Changing an antibody Fv at its interface with a DUF2922 protein

The target is a DUF2922 domain-containing protein from Bacillaceae, and the sequence used here may be just one domain of it.

Target sequence: MPYHIKVYVIGREQPIYESIRDDGDVNKAAKSIDGALTENKIVSFGVMKEDEVLVRSENVTHVEITETSKS

Starting antibody Fv: VH: QVQLVQSGAEVKKPGASVKLSCKASGYTFDDYWIHWVRQAPGQSLEWLGWINPYKGTTQYSQKFQDRVTITRDTSARTSYMELSSLRSGDTAVYFCARAISYNHSGALGYWGKGTLVTVSS VL: DIQMTQSPDSLAVSLGERATINCKSSQSIFNEVKGVDSLAWYQQKPGQPPKVLIYWVSYRASGVPDRFSASGSGTDFTLTISSLQAADVAVYYCHQSEDDPYTFGQGTKVEIK

The site includes helical residues from Lys28 to Glu39, a turn at Asn40 and Lys41, and a strand from Ile42 to Phe45 that runs into a loop. Tyr3, Arg21, Glu52 and Leu54 border it. The heavy chain initially covers the turn, while the light chain reaches from Tyr3 across the helix to Val47. Antibody residues carry H: or L: for heavy or light chain and are numbered sequentially along each chain. Residues without a prefix belong to the target.

All structures and shifts in binding come from a computer model assessing predicted interfaces, and none is measured. Each mutant is made from the best design so far, called the parent, and compared with it.

1. Judged against the starting design, H:D31E with L:E32Y confers improved predicted binding. In CDR-H1, the longer H:Glu31 keeps the salt bridge to Lys41 and also reaches Arg56 and Ile42, while neighboring H:Asp30 gains a salt bridge to Lys41. In CDR-L1, L:Tyr32 gives up the glutamate's hydrogen bond to Tyr3 but keeps the backbone bond to Arg21 and lies against Gly24 as well as Lys28 and Ala29. L:Val33 loses touch with Ala36. Better charge pairing or the ring's broad face could explain the gain, so neither change gets sole credit. Both are carried forward.

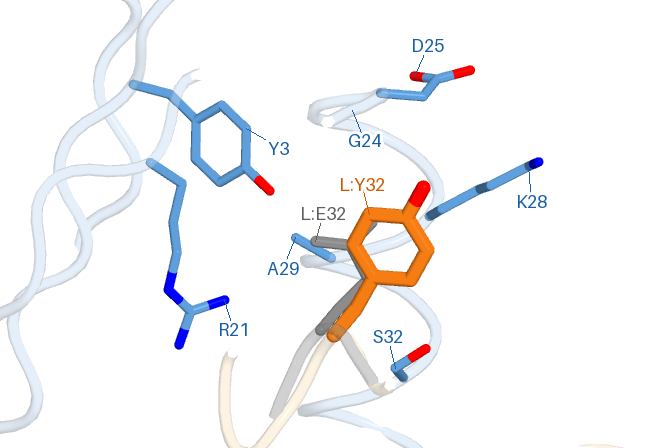
L:E32Y beside Tyr3, Arg21, Gly24, Lys28 and Ala29, with the old side chain in gray, the new one in orange and target residues in blue. Each close-up shows one of several predicted models, with close polar atoms joined by dashes; the description keeps to bonds found in a majority of the models.

2. With H:Y54N applied, binding is predicted to be greatly reduced. The CDR-H2 tyrosine rests against both Asn40 and Lys41, whereas asparagine reaches only Lys41. New light-chain contacts with Asp25 and Ala36 do not compensate. A large ring probably covers this turn in a way that a short polar side chain cannot. The parent keeps H:Tyr54.

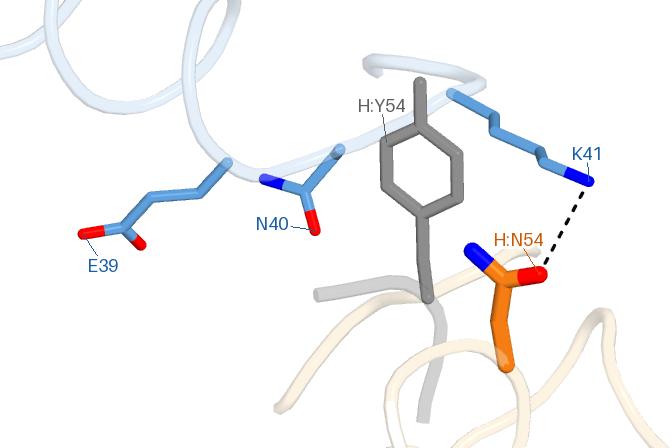
H:Y54N with target residues Glu39, Asn40 and Lys41.

3. If you make L:Y32L and L:Y59F together, predicted binding goes down sharply. L:Leu32 retains the backbone bond to Arg21 and the contacts with Lys28 and Ala29, but no longer reaches Gly24. In CDR-L2, L:Phe59 sits against Val47 as the tyrosine does, and L:Val33 regains Ala36. Each change removes a hydroxyl, and the first also removes a flat ring, yet the small differences in contacts hardly explain so large a drop. Neither is kept.

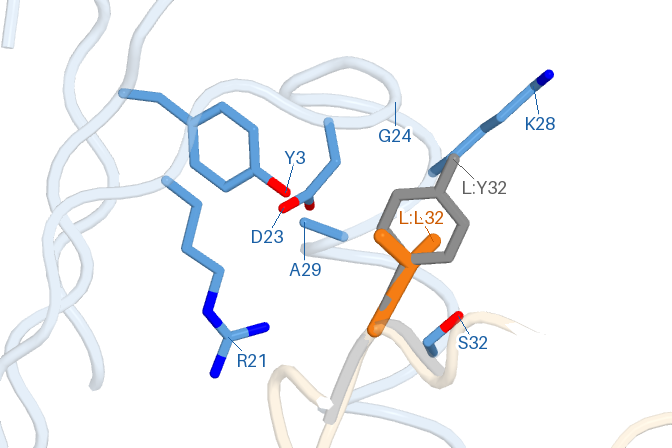
L:Y32L among Arg21, Gly24, Lys28 and Ala29.

4. Introduced into the parent, H:D30Y with H:K55N is a major setback for predicted binding. H:Tyr30 only grazes Lys41, where the aspartate forms a salt bridge. H:Lys55 in CDR-H2 donates a hydrogen bond to the Thr38 backbone and lies along Glu39, but the shorter asparagine holds no lasting contact. H:Trp33 and H:Tyr54 also let go of Asn40. Removing both charged side chains seems to loosen the heavy chain's grip around the turn, though their shares cannot be separated. The parent stands.

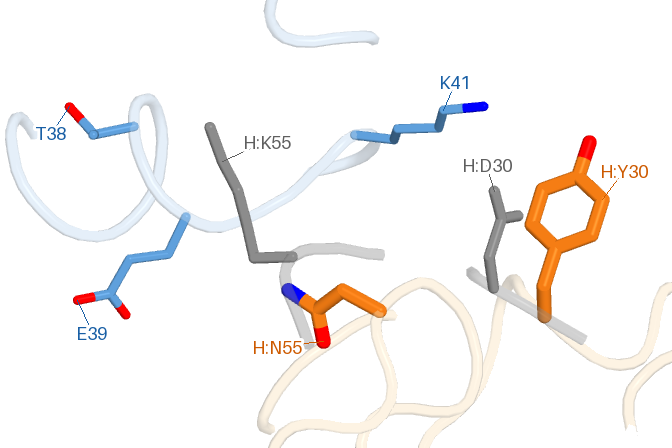
H:K55N and H:D30Y near Thr38, Glu39 and Lys41.

5. Compared with the parent, L:Y32W confers diminished binding in the model. Tryptophan preserves the backbone bond to Arg21 and still leans on Lys28 and Ala29, but it meets Asp23 and Asp25 in place of Gly24. Because this change comes alone, it shows that an aromatic ring is not enough to match tyrosine here. The bulkier indole may simply fit less well. L:Tyr32 stays.

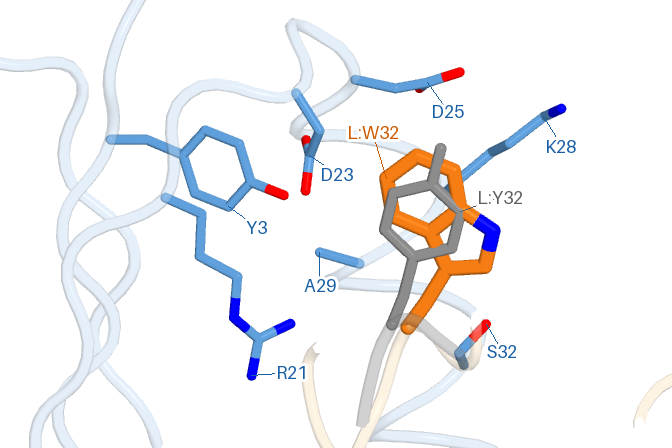
L:Y32W with Arg21, Asp23, Asp25, Lys28 and Ala29.

6. With L:G35N applied, predicted binding is enhanced. This CDR-L1 glycine has no side chain and scarcely meets Arg21, while asparagine settles against it. Along the same loop, L:Tyr32 picks up Asp25 and L:Val33 picks up Ala36. A small, neutral amide suits the surroundings of an arginine, and replacing a flexible glycine may also steady the loop. This mutant becomes the parent.

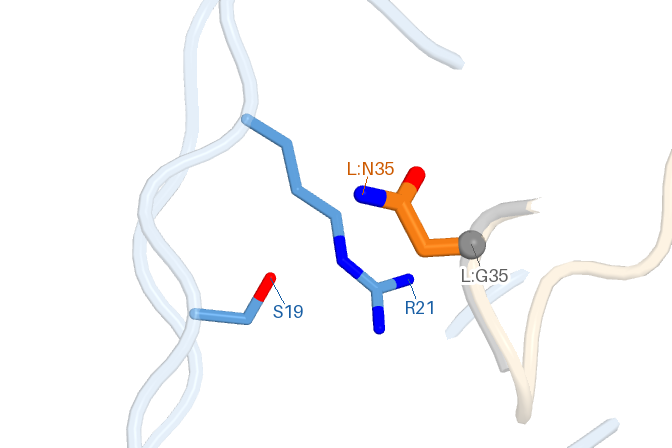
L:G35N next to Ser19 and Arg21.

7. If you make L:V33H, binding is expected to go down. L:Val33 nestles among Ser32, Ile33, Ala36 and Phe45, a mostly nonpolar patch between helix and strand. Histidine touches the same residues and adds hydrogen bonds to Ser32 through its backbone and side chain. The likely lesson is that extra hydrogen bonds need not repay the cost of putting a larger, polar ring in a hydrophobic spot. The valine is retained.

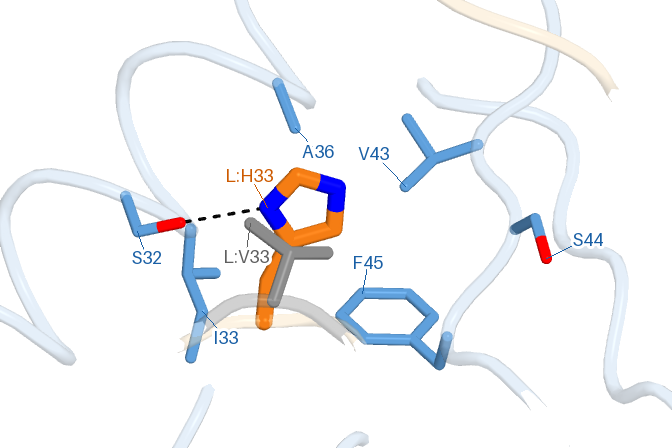
L:V33H among Ser32, Ile33, Ala36 and Phe45.

8. Introduced into this binder, H:N103Q is roughly neutral for predicted binding. The CDR-H3 asparagine rests on Asn40. Glutamine, one carbon longer, also reaches Val43 and Ser44 and forms a hydrogen bond with the Ser44 backbone, but L:Lys34 loses its own contact with Ser44. The gains and the loss may cancel, or these contacts may count for little. The parent is unchanged.

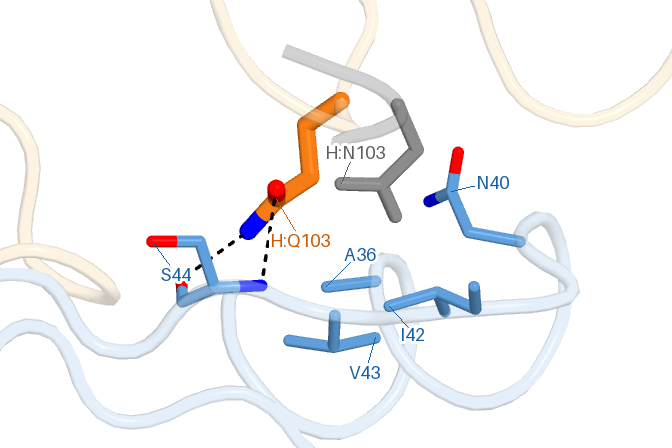
H:N103Q alongside Asn40, Val43 and Ser44.

9. Judged against the parent, H:N52L with H:T57I confers greatly diminished predicted binding. In CDR-H2, H:Asn52 donates a hydrogen bond to the Glu39 backbone, which leucine's side chain cannot do, and H:Leu52 only brushes Glu39 and Asn40. H:Thr57 has faint contact with Glu39, and isoleucine has none that persists. The hydrogen bonds from H:Trp33 to Asn40 and from H:Ser101 to Glu52 also disappear, as does the contact of H:Lys55 with Glu39. Together, these hydrophobic side chains appear to disrupt a polar network. Both are dropped.

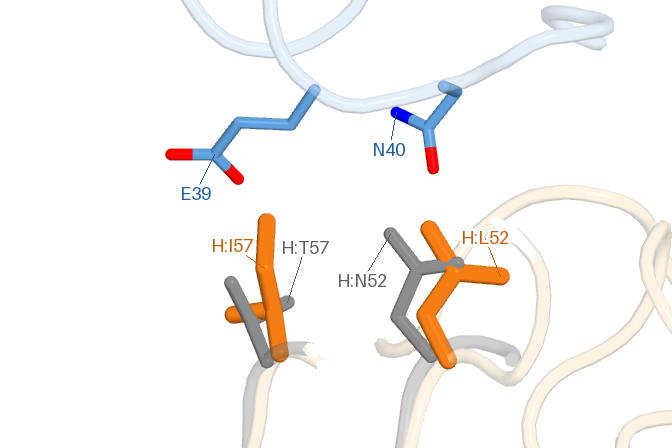
H:N52L and H:T57I facing Glu39 and Asn40.

10. With H:N103A applied, predicted binding is about maintained. Alanine makes only glancing contact with Asn40 and Ile42, giving up the asparagine's closer fit against Asn40, and L:Tyr32 slips away from Tyr3. Trimming a side chain to a methyl group tests what the rest of it contributes, and here the amide seems to add little. The parent remains.

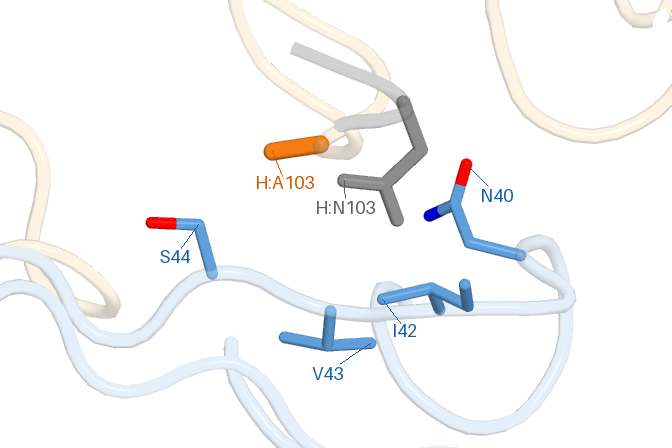
H:N103A near Asn40 and Ile42.

11. If you make H:N103G, predicted binding more or less stays put. With no side chain left, the residue hardly meets Asn40. Glutamine, alanine and glycine all do about as well as asparagine, which suggests that this position lies at the interface without carrying it. H:Asn103 is left in place.

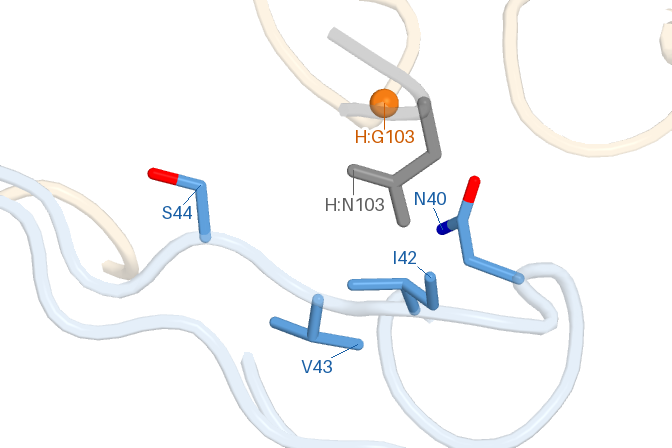
H:N103G with Asn40, Ile42, Val43 and Ser44.

12. Introduced together, H:Y54T and L:Y32R are a severe setback for predicted binding. Threonine, like asparagine before it, touches Lys41 but misses Asn40. In this parent L:Tyr32 spreads over Tyr3, Gly24 and Asp25 and forms a hydrogen bond with the Asp25 backbone. Arginine loses all of that, keeping Arg21, Lys28 and Ala29 but placing its positive charge close to that of Lys28. H:Ser101 also loses its bond to Glu52, and H:Asn103 leaves Asn40. Lost ring surface and charge repulsion may both contribute. Neither change is kept.

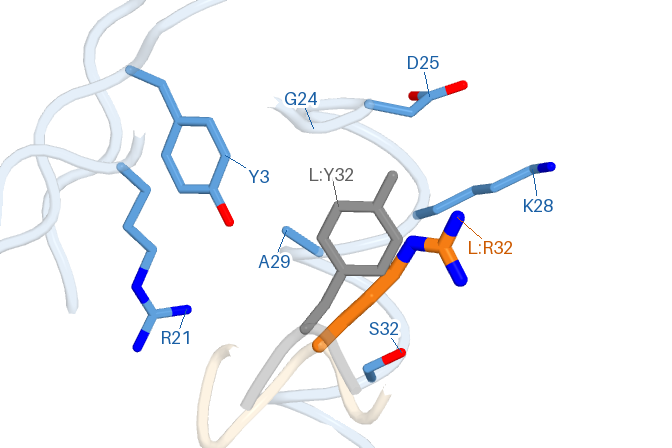
L:Y32R amid Tyr3, Arg21, Gly24, Asp25, Lys28 and Ala29.

13. Set against the parent, L:Y32E with L:N35G confers diminished predicted binding. These changes restore the starting light chain. L:Glu32 forms a salt bridge with Lys28 but lacks the tyrosine's contacts with Tyr3, Gly24 and Asp25, while L:Gly35 falls almost out of reach of Arg21. An exposed salt bridge competes with water, and this one apparently cannot make up for the surface lost at both positions. L:Tyr32 and L:Asn35 stay.

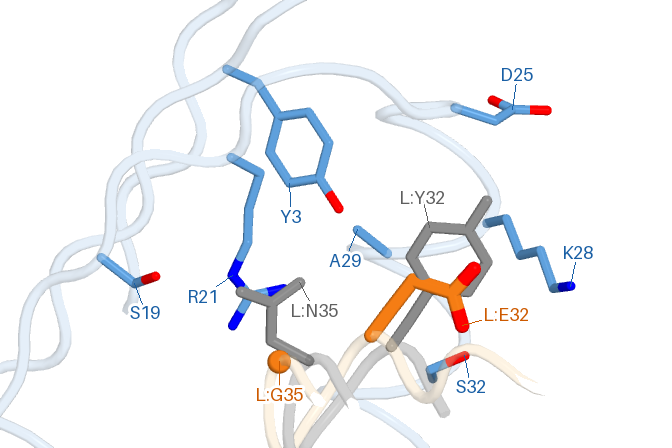
L:Y32E and L:N35G with Tyr3, Ser19, Arg21, Asp25 and Lys28.

14. With L:Y32L and L:V33S applied, binding is expected to be greatly reduced. The model cannot place this mutant on the target reliably, so its contacts cannot be interpreted. In the parent, these neighbors together cover a stretch from Tyr3 and Gly24 across the helix to Phe45. Removing the ring while making the valine small and polar plausibly deprives CDR-L1 of its footing. The parent is retained.

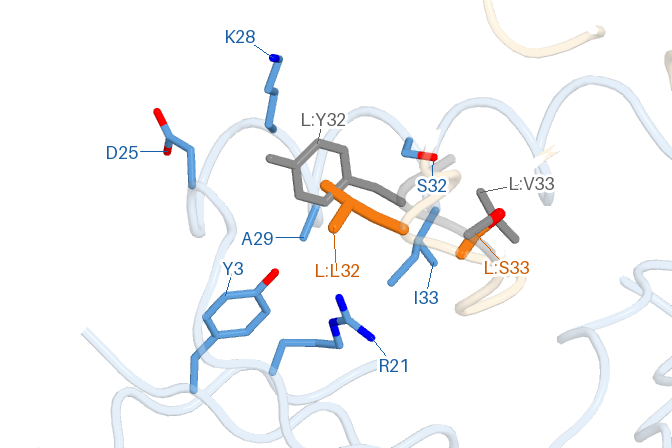
L:Y32L and L:V33S with Arg21, Lys28, Ala29, Ser32 and Ile33.

15. If you make H:W33Y and H:S101D together, predicted binding goes up. In CDR-H1, H:Tyr33 keeps the hydrogen bond that tryptophan makes to Asn40 and also presses against that residue. In CDR-H3, H:Asp101 trades serine's hydrogen bond to Glu52 for a close approach of like charges, which is normally unfavorable. The light chain adjusts too: L:Val33 gains a backbone-to-backbone bond with Gly46, and L:Lys34 now hydrogen bonds to Ser44 and the Gly46 backbone. Nonpolar contact fades between L:Lys34 and Ser44 and between L:Val33 and Ala36, and H:Asn103 leaves Asn40. The closer fit at Asn40 and the new bonds may outweigh the repulsion, but neither change is tested alone. Both are carried forward.

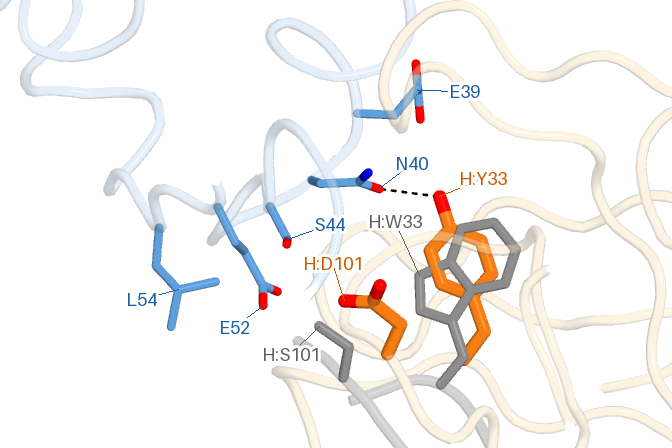
H:W33Y and H:S101D with Glu39, Asn40, Ser44, Glu52 and Leu54.

This last mutant is the best design overall, combining H:D31E, H:W33Y, H:S101D, L:E32Y and L:G35N. Its interface is modelled with confidence, and its predicted binding is far better than that of the starting design.

Final antibody Fv: VH: QVQLVQSGAEVKKPGASVKLSCKASGYTFDEYYIHWVRQAPGQSLEWLGWINPYKGTTQYSQKFQDRVTITRDTSARTSYMELSSLRSGDTAVYFCARAIDYNHSGALGYWGKGTLVTVSS VL: DIQMTQSPDSLAVSLGERATINCKSSQSIFNYVKNVDSLAWYQQKPGQPPKVLIYWVSYRASGVPDRFSASGSGTDFTLTISSLQAADVAVYYCHQSEDDPYTFGQGTKVEIK

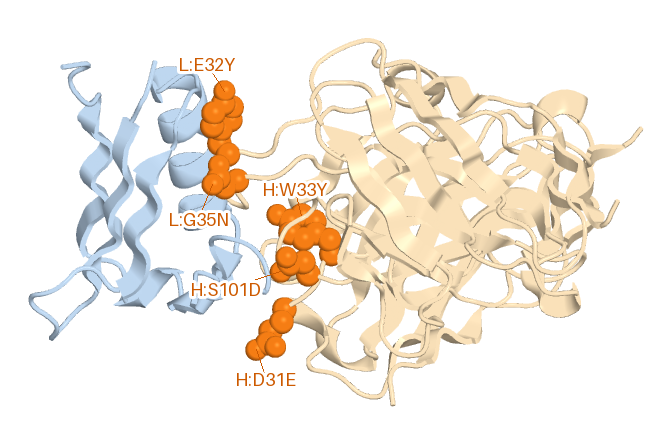
The final complex, with the target in pale blue, the antibody in pale orange and side chains that differ from the start as orange spheres.

The predictions favor a binder that holds this target in two places. At the turn, they favor the ring of H:Tyr54 over Asn40 and Lys41. With support only from paired changes, they also favor acidic H:Asp30 and H:Glu31 by Lys41, H:Tyr33 at Asn40, and the donors H:Asn52 and H:Lys55 at the Glu39 and Thr38 backbone. On the helix side, they favor L:Tyr32 across Gly24, Asp25, Lys28 and Ala29, compact and nonpolar L:Val33 against Ile33 and Phe45, and the small amide of L:Asn35 beside Arg21.

H:Asn103 tolerates every replacement tried, and the value of H:Asp101 on its own is uncertain. H:Tyr102 against Ile42 and Leu54, L:Lys34 paired with Glu52, and L:Trp56 on Val47 belong to the final interface but are never varied. The predictions argue against shrinking H:Tyr54, swapping L:Tyr32 even for another aromatic such as tryptophan, putting a bulky polar group in place of L:Val33, or stripping the charged and hydrogen-bonding side chains that surround Glu39 and Lys41.